# Tuning an antibody Fv against a Bacillales helix-turn-helix protein

The starting Fv covered a mostly helical surface on a helix-turn-helix domain protein from Bacillales. That surface ran from a basic stretch, through a short loop, to an acidic helix beside a hydrophobic patch. All structures and effects on binding here were computed from predicted interfaces, not measured.

Target: MNYSKLRGLRVSRKISLQEMADAIGLKTAGGYLRIETGENKLDAKHLPVIAKMFDIDLNDLTREIFFEDKVEQCSNKSYHSA

Starting Fv: VH: EVQLVQSGAEVKKPGASVKVSCKASGYTSTNADDYWVRQAPGQGLEWIGEIFDEEGVINFNEKFKSRATLTVDTSTSTAYLELSSLRSEDTAVYYCARDEEVDYWGQGTLVTVSS VL: DIQMTQSPSSLSASVGDRVTITCKASQNVIFRLAWFQQKPGKAPKGLIRSASTLQSGVPSRFSGSGSGTDFTLTISSLQPEDFATYYCQQKNSDSDTFGQGTKVEIK

Predicted structure:
Amino acid sequence: MNYSKLRGLRVSRKISLQEMADAIGLKTAGGYLRIETGENKLDAKHLPVIAKMFDIDLNDLTREIFFEDKVEQCSNKSYHSA
Amino acid sequence: EVQLVQSGAEVKKPGASVKVSCKASGYTSTNADDYWVRQAPGQGLEWIGEIFDEEGVINFNEKFKSRATLTVDTSTSTAYLELSSLRSEDTAVYYCARDEEVDYWGQGTLVTVSS
Amino acid sequence: DIQMTQSPSSLSASVGDRVTITCKASQNVIFRLAWFQQKPGKAPKGLIRSASTLQSGVPSRFSGSGSGTDFTLTISSLQPEDFATYYCQQKNSDSDTFGQGTKVEIK
């Protein structure tokens, strides 16, 4: 899972750690922070509400967090062989 | 528990600056989001800006962006709001607040701007 | 900016009444909405965050509901200490915005 991408999406949208905790049913901001740092796992059942919070398509969120290839993060104007 | 204690009332002339402090005491959670709100006499609440996330990301109400500065001194657990180029309509009670499981609010600081 | 409009601007009620205050956003705020209580001369106090999450230490007679653009704060049985001004706040834009407030007065 790409934890730095998850944090980047949250911060760029000015969403607090406590707001994320509320969205996925955690009590504290620290509980969510442990998911964002990789200490705890993100349950996939939470992705729909997270996608809504980030105002992005669920499939795009899933691809960016779980399946994004580092090579595909390069510019569309040049490509790297996978 | 957390307490937010703000600096005392200020009287300023138009064109001056004011710097309001907000000291946190008691145990404070890391990763809380700190924000500032003001309330003019007889008026509602107006959000000024915030420092959020452990990296200190700062956002402002566009109305204040050119005149407001938010800082934190972590060694003293004190947040600061500085507002420059004061006008009479900046007369208000200024609150600091911290967003955790329970919102914590300072007692407010009256800033009066008069000629 | 997202504009927040509260209704009513004021109301009169008796102890024991059910009180409903609404807040309408000019744009979708999802569930990024908070409710605050303020008594004269005091700082605001958070009641509800994320539309429906009751803050710790807030009595269970307070509840929040709604999503998107239409939100409701309900006090199920008004108590003497609940006479105050109530504000909603949205957090779904670059700048947070408060509603204009709803004053709840004793009848």

Numbering is sequential along each chain. Antibody residues are labelled HC (heavy chain) or LC (light chain), and unlabelled residues belong to the target. Each candidate was built on and compared with the reference, the best design up to that point.

## 1. HC E55Y and LC F31G/R49N

HC E55Y with LC F31G/R49N was expected to hurt badly, and the model could not place the Fv reliably. In CDR-H2, HC Glu55 had formed a salt bridge with Arg7, while framework residue LC Arg49 had formed one with Asp22. LC Phe31 in CDR-L1 had covered Ala23, Val49 and Met53. Removing two charge pairs and a hydrophobic side chain together may have been too much.

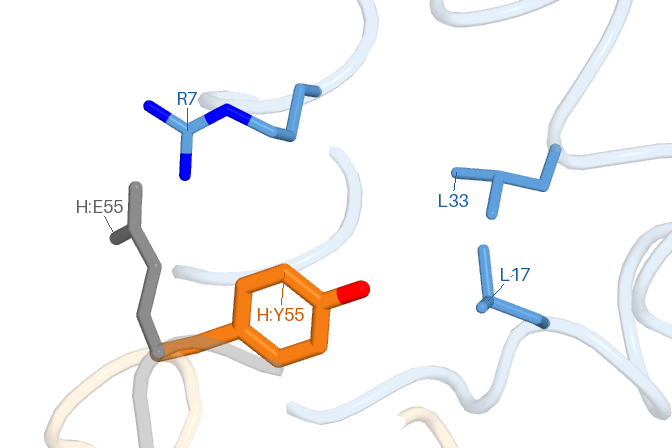
HC E55Y overlaid on the reference pose near Arg7, Leu17 and Leu33, with the old side chain gray, the new one orange and target residues blue. Here and below, any dashes link polar atoms that lie close in one sampled model; the text goes by what most predictions agree on, which may be fewer bonds.

## 2. HC E55N

HC E55N gave a better predicted binder and became the reference. HC Asn55 gave up the Arg7 salt bridge, but lay against Val11 and hydrogen-bonded to its backbone. Neighbouring HC Glu54 also gained contact with Val11. A short, neutral amide apparently suited this spot better than a long acid.

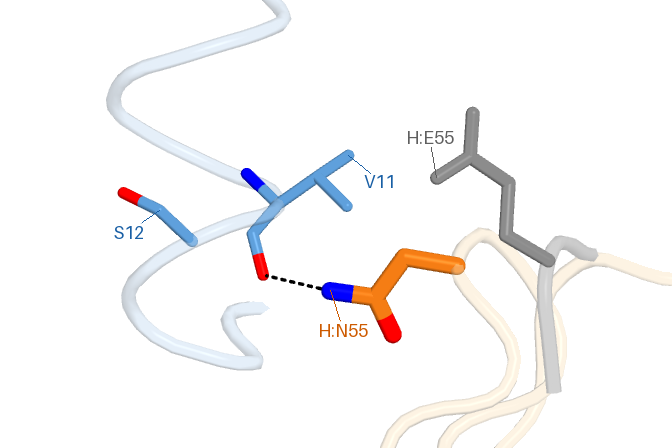
HC E55N near Val11 and Ser12, with the old binder overlaid on the new pose.

## 3. HC E50R/N59D and LC F31L/S50D

HC E50R/N59D with LC F31L/S50D made a far poorer predicted binder, with no dependable pose. HC Glu50 had paired with Lys14, which HC Asn59 only grazed. LC Ser50 had hydrogen-bonded to Asp22, and LC Phe31 had rested on Val49 and Lys52. Arginine facing Lys14 and aspartate facing Asp22 would both invite repulsion, a plausible cause although neither was tested alone.

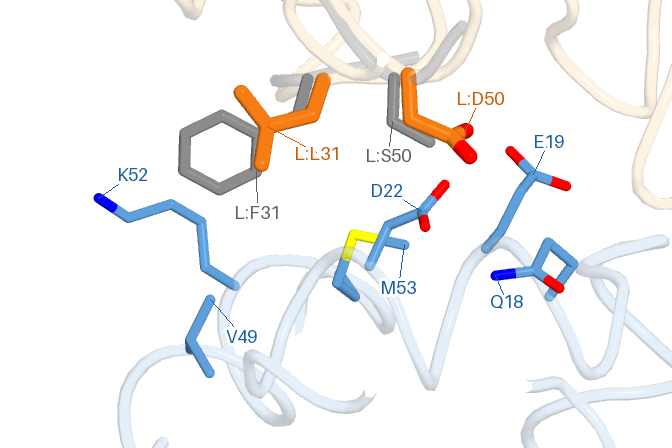
LC F31L/S50D overlaid on the reference pose, with Glu19, Asp22, Val49, Lys52 and Met53.

## 4. LC N92W

LC N92W was expected to hurt and was dropped. The asparagine in CDR-L3 had lacked a steady contact, whereas tryptophan reached Met53 and Asp55. However, HC Asp99 now sat close to Glu19, and repulsion between those acids may have outweighed the added packing.

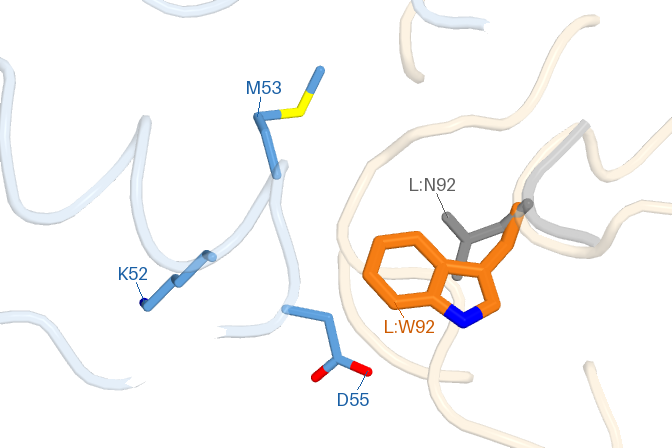
LC N92W beside Lys52, Met53 and Asp55.

## 5. HC D99Y and LC F31I/N92W

HC D99Y with LC F31I/N92W was expected to help, and all three were carried forward. In CDR-H3, HC Tyr99 packed against Glu19, where aspartate had made no lasting contact. LC Ile31 met Ala23 and Met53 instead of phenylalanine's Val49 and Lys52, and LC Trp92 again reached Met53 and Asp55. Contacts from LC Ile30 to Met53 and LC Thr53 to Asp22 were lost.

Since the tryptophan alone had been unfavorable, its companions evidently mattered. Removing the acid near Glu19 and reshaping the packing around Met53 were both plausible reasons.

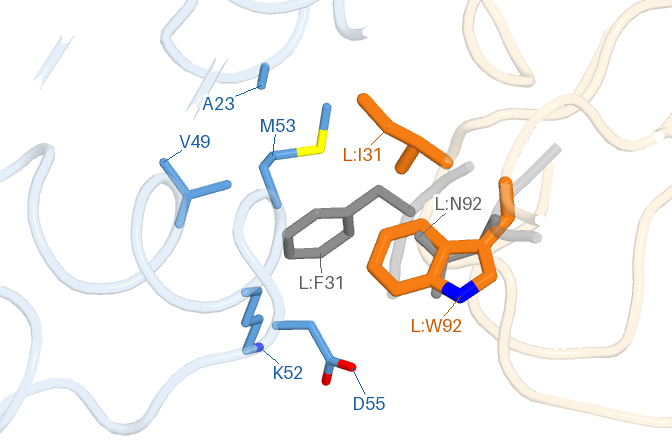
LC F31I/N92W with Ala23, Val49, Lys52, Met53 and Asp55.

## 6. HC Y27E/Y99I and LC S93N

Predicted binding was far poorer with HC Y27E/Y99I and LC S93N. HC Ile99 lost tyrosine's contact with Glu19, and LC Asn93 only brushed Arg13 and Lys14, without serine's backbone hydrogen bond to Lys14. HC position 27 stayed off the target. The salt bridge from LC Asp96 to Lys14 and the packing of LC Trp92 on Met53 also disappeared. New contacts elsewhere with Lys14, Ser16 and Asp22 apparently could not compensate.

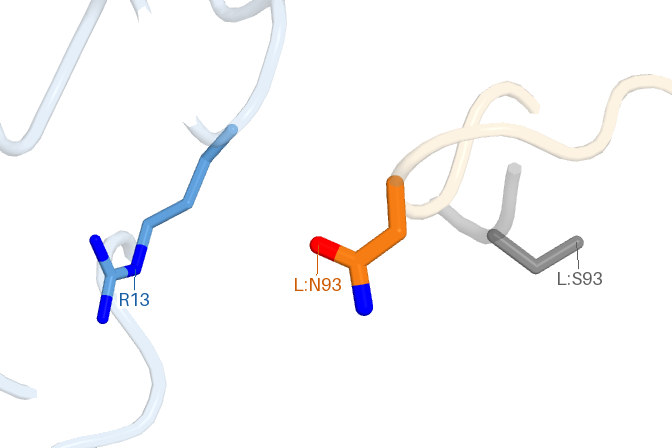
LC S93N next to Arg13.

## 7. LC W92S

LC W92S produced a poorer predicted binder. Serine reached neither Met53 nor Asp55, although LC Ile30 regained Met53. In this background the large ring seemed to contribute, so LC Trp92 stayed.

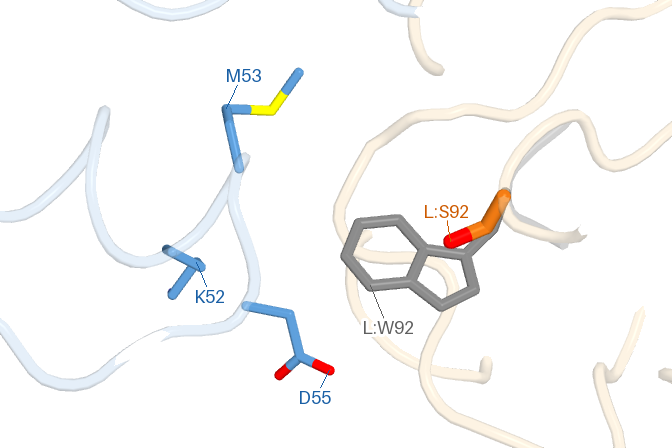
LC W92S with Lys52, Met53 and Asp55.

## 8. HC V102N

HC V102N left predicted binding about the same and was not kept. Neither side chain at this CDR-H3 position engaged the target, and a regained contact between LC Ile30 and Met53 brought no evident benefit.

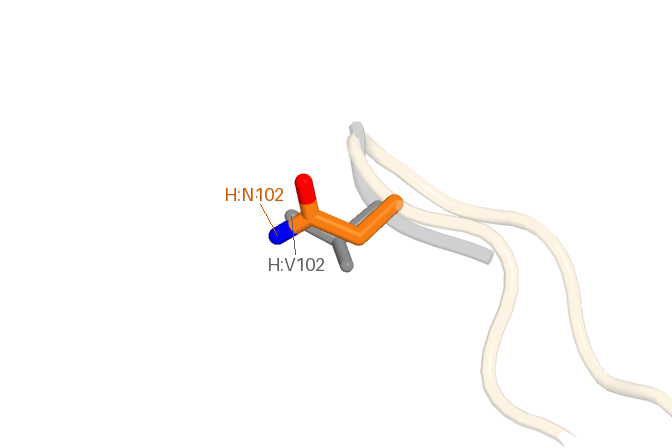
HC V102N, with no target residue near enough to draw.

## 9. HC E54D/E101D and LC S93T

HC E54D/E101D with LC S93T was expected to hurt severely, and no trustworthy pose emerged. HC Glu54 had bridged Arg7 and Arg10 and touched Val11, despite lying near Glu36. HC Glu101 had rested against Gln18, and the LC Ser93 backbone had bonded to Lys14. Shorter acids may have fallen short of their partners, or threonine's branch may have disturbed CDR-L3. Conservative-looking swaps were not harmless in combination.

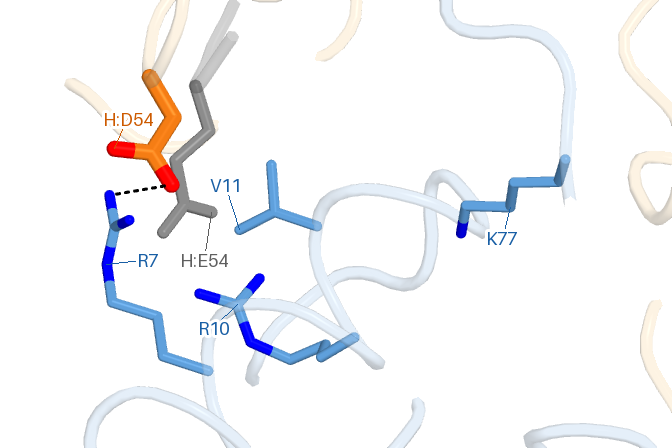
HC E54D with Arg7, Arg10, Val11 and Lys77.

## 10. HC Y27V/T28L/T30K

HC Y27V/T28L/T30K made no real difference to predicted binding and was set aside. These CDR-H1 positions had no stable target contact before or after, which probably explained their tolerance.

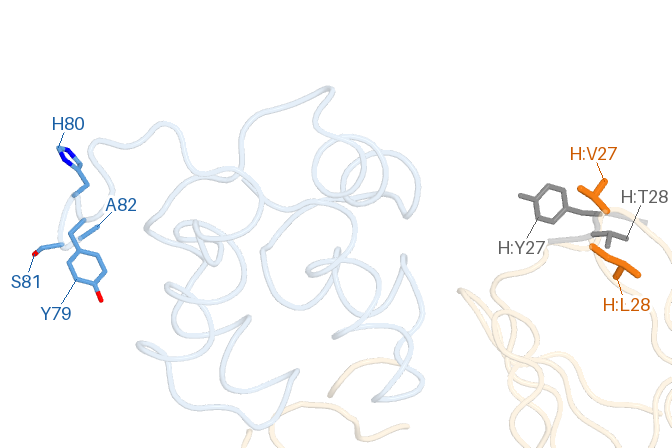
HC Y27V/T28L with the target's tail, Tyr79 to Ala82.

## 11. HC Y27I and LC I30T/D94T

With HC Y27I and LC I30T/D94T, predicted binding was essentially unchanged, so the reference stood. LC Thr30 only skimmed Lys52 and Met53, where isoleucine had packed against Lys52, and LC Ile31 picked up Asp22. LC position 94 remained marginal to Lys14, and HC position 27 remained unengaged.

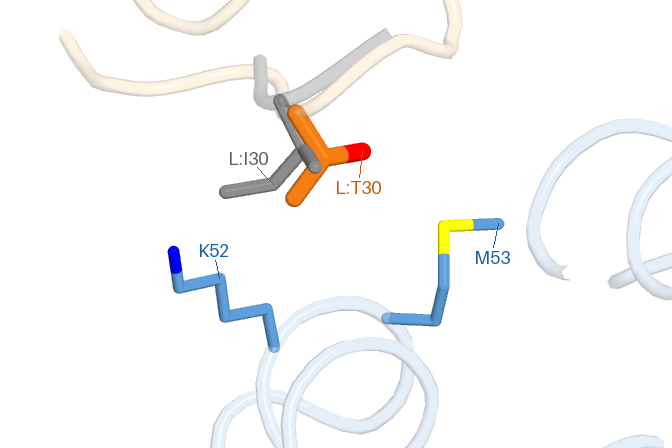
LC I30T beside Lys52 and Met53.

## 12. HC Y27E/E101Y and LC T53I

HC Y27E/E101Y with LC T53I was a poorer predicted binder. HC Tyr101 kept glutamate's contact with Gln18, and LC Ile53 in CDR-L2 packed against Asp22, which threonine had hardly reached. HC Glu27 made no steady contact. But the pose shifted, separating HC Phe52 from Ile15 and costing HC Glu54 its packing on Arg7. Those CDR-H2 losses may have explained the decline, though the responsible mutation was unclear.

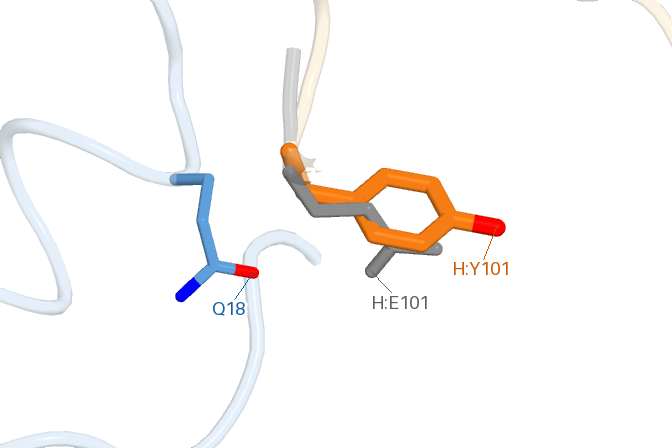
HC E101Y near Gln18, with the old binder overlaid on the new pose.

## 13. HC E100D

HC E100D was predicted to be neutral and was not adopted. Glutamate had loosely touched Ser16, Leu17, Gln18 and Ala29. Aspartate made a backbone hydrogen bond to Ser16, and LC Trp92 gained Arg13. The contacts did not explain why this brought no gain.

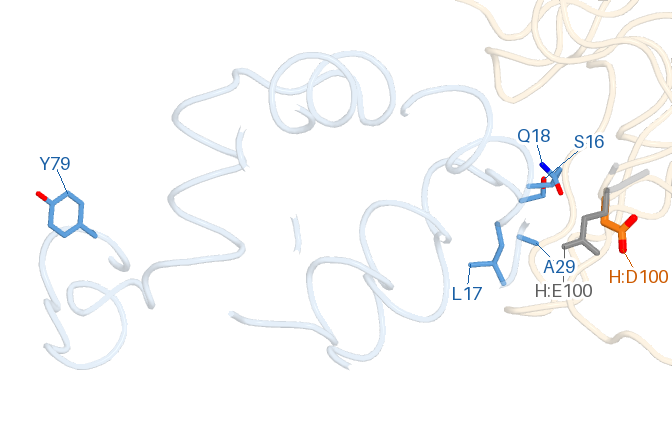
HC E100D with Ser16, Leu17, Gln18 and Ala29.

## 14. LC R32Y

LC R32Y alone was expected to hurt greatly, leaving the Fv without a convincing pose. In CDR-L1, LC Arg32 had hydrogen-bonded to the backbone of Arg13 and Lys14, packed against Ile15 and Met53, and formed a salt bridge with Glu19. Tyrosine lacks both the charge and the multiple hydrogen-bond donors, so it probably could not sustain this network.

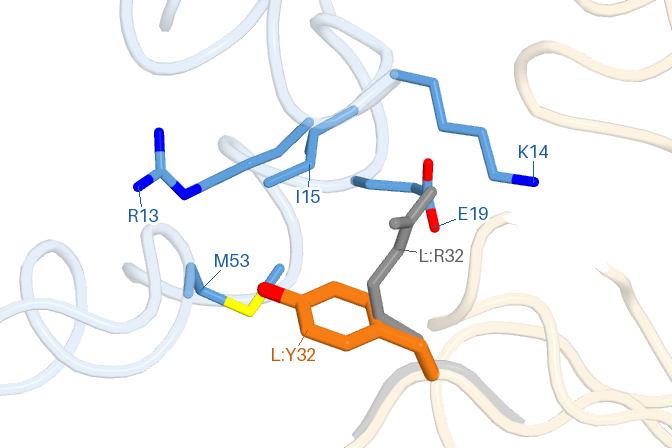
LC R32Y overlaid on the reference pose, with Arg13, Lys14, Ile15, Glu19 and Met53.

## 15. HC Y27H

Predicted binding held level with HC Y27H, which was not retained. Neither ring had a steady target contact. HC Phe52 lost its contact with Ile15, suggesting that this contact alone was dispensable.

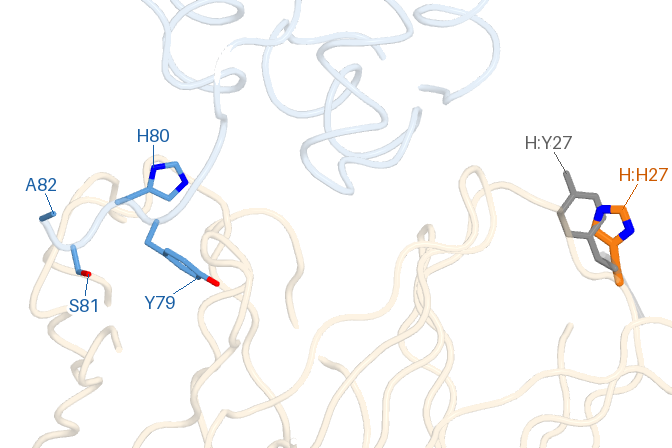
HC Y27H with Tyr79, His80, Ser81 and Ala82.

## 16. HC D53L/E100D and LC I30V/T53I

HC D53L/E100D with LC I30V/T53I yielded a better predicted binder and became the reference. HC Asp100 again bonded through the backbone to Ser16, LC Val30 kept isoleucine's contact with Lys52, and LC Ile53 firmed up the contact with Asp22. HC position 53 had no steady contact as either aspartate or leucine. HC E100D had been neutral alone and LC T53I had appeared in a poorer candidate, so the credit belonged to the combination.

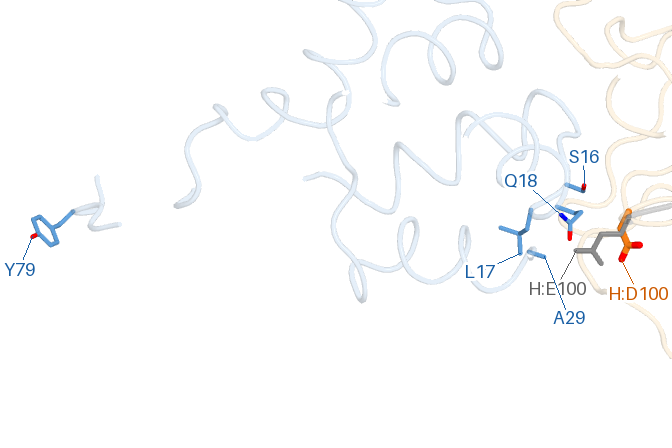
HC E100D shown with Ser16, Leu17, Gln18 and Ala29.

## 17. LC I53V

LC I53V was expected neither to help nor to hurt, and isoleucine stayed. Valine packed against Asp22 too, suggesting that the extra carbon was unnecessary.

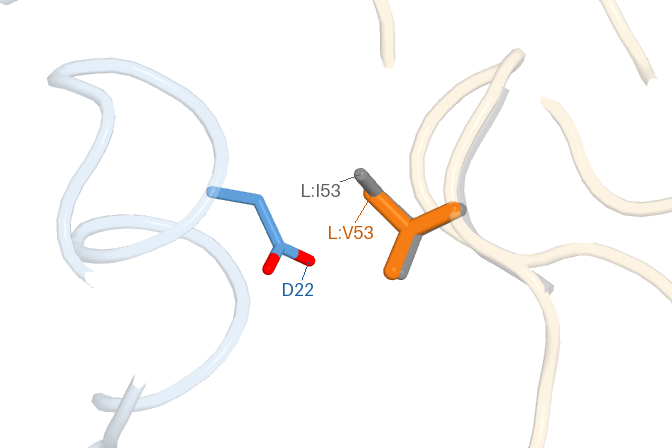
LC I53V next to Asp22.

## What the predictions favor

Candidate 16 was the best overall, carrying HC D53L/E55N/D99Y/E100D and LC I30V/F31I/T53I/N92W. It was a far better predicted binder than the starting Fv, with a confidently modelled interface.

Final Fv: VH: EVQLVQSGAEVKKPGASVKVSCKASGYTSTNADDYWVRQAPGQGLEWIGEIFLENGVINFNEKFKSRATLTVDTSTSTAYLELSSLRSEDTAVYYCARYDEVDYWGQGTLVTVSS VL: DIQMTQSPSSLSASVGDRVTITCKASQNVVIRLAWFQQKPGKAPKGLIRSASILQSGVPSRFSGSGSGTDFTLTISSLQPEDFATYYCQQKWSDSDTFGQGTKVEIK

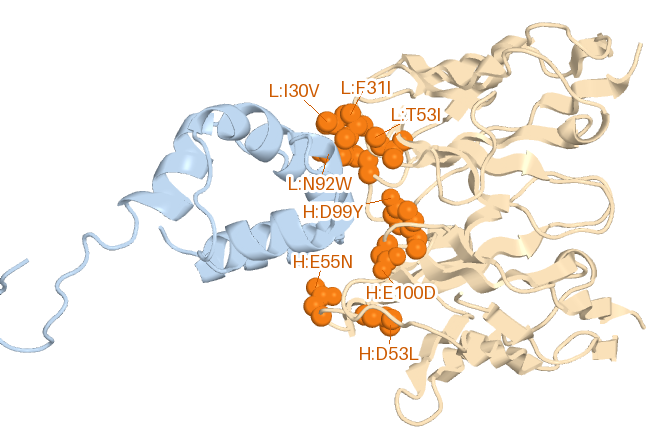
The final complex, with the target pale blue, the Fv pale orange and side chains that differ from the start as orange spheres.

The predictions favored matching the target's charges. On the basic side, that meant HC Glu54 against Arg7 and Arg10, and HC Glu50 and LC Asp96 against Lys14, supported by the LC Ser93 backbone. On the acidic side, it meant LC Arg32 at Glu19, the clearest single requirement, and LC Arg49 with the small hydrogen-bonding LC Ser50 at Asp22.

Around those pairs, the favored design used neutral side chains. HC Asn55 and the aromatic HC Phe52 met Val11, HC Tyr99 lay on Glu19, and a branched aliphatic residue at LC position 53 met Asp22. LC Ile31 and LC Trp92 covered Met53, though tryptophan was only favored once HC D99Y and LC F31I accompanied it.

The predictions argued against replacing LC Arg32 or shrinking LC Trp92 to serine. Less directly, they argued against acids near Glu19 or Asp22, a positive charge facing Lys14, and disturbing several polar contacts at once. Changes confined to CDR-H1 or HC position 102 offered no predicted gain.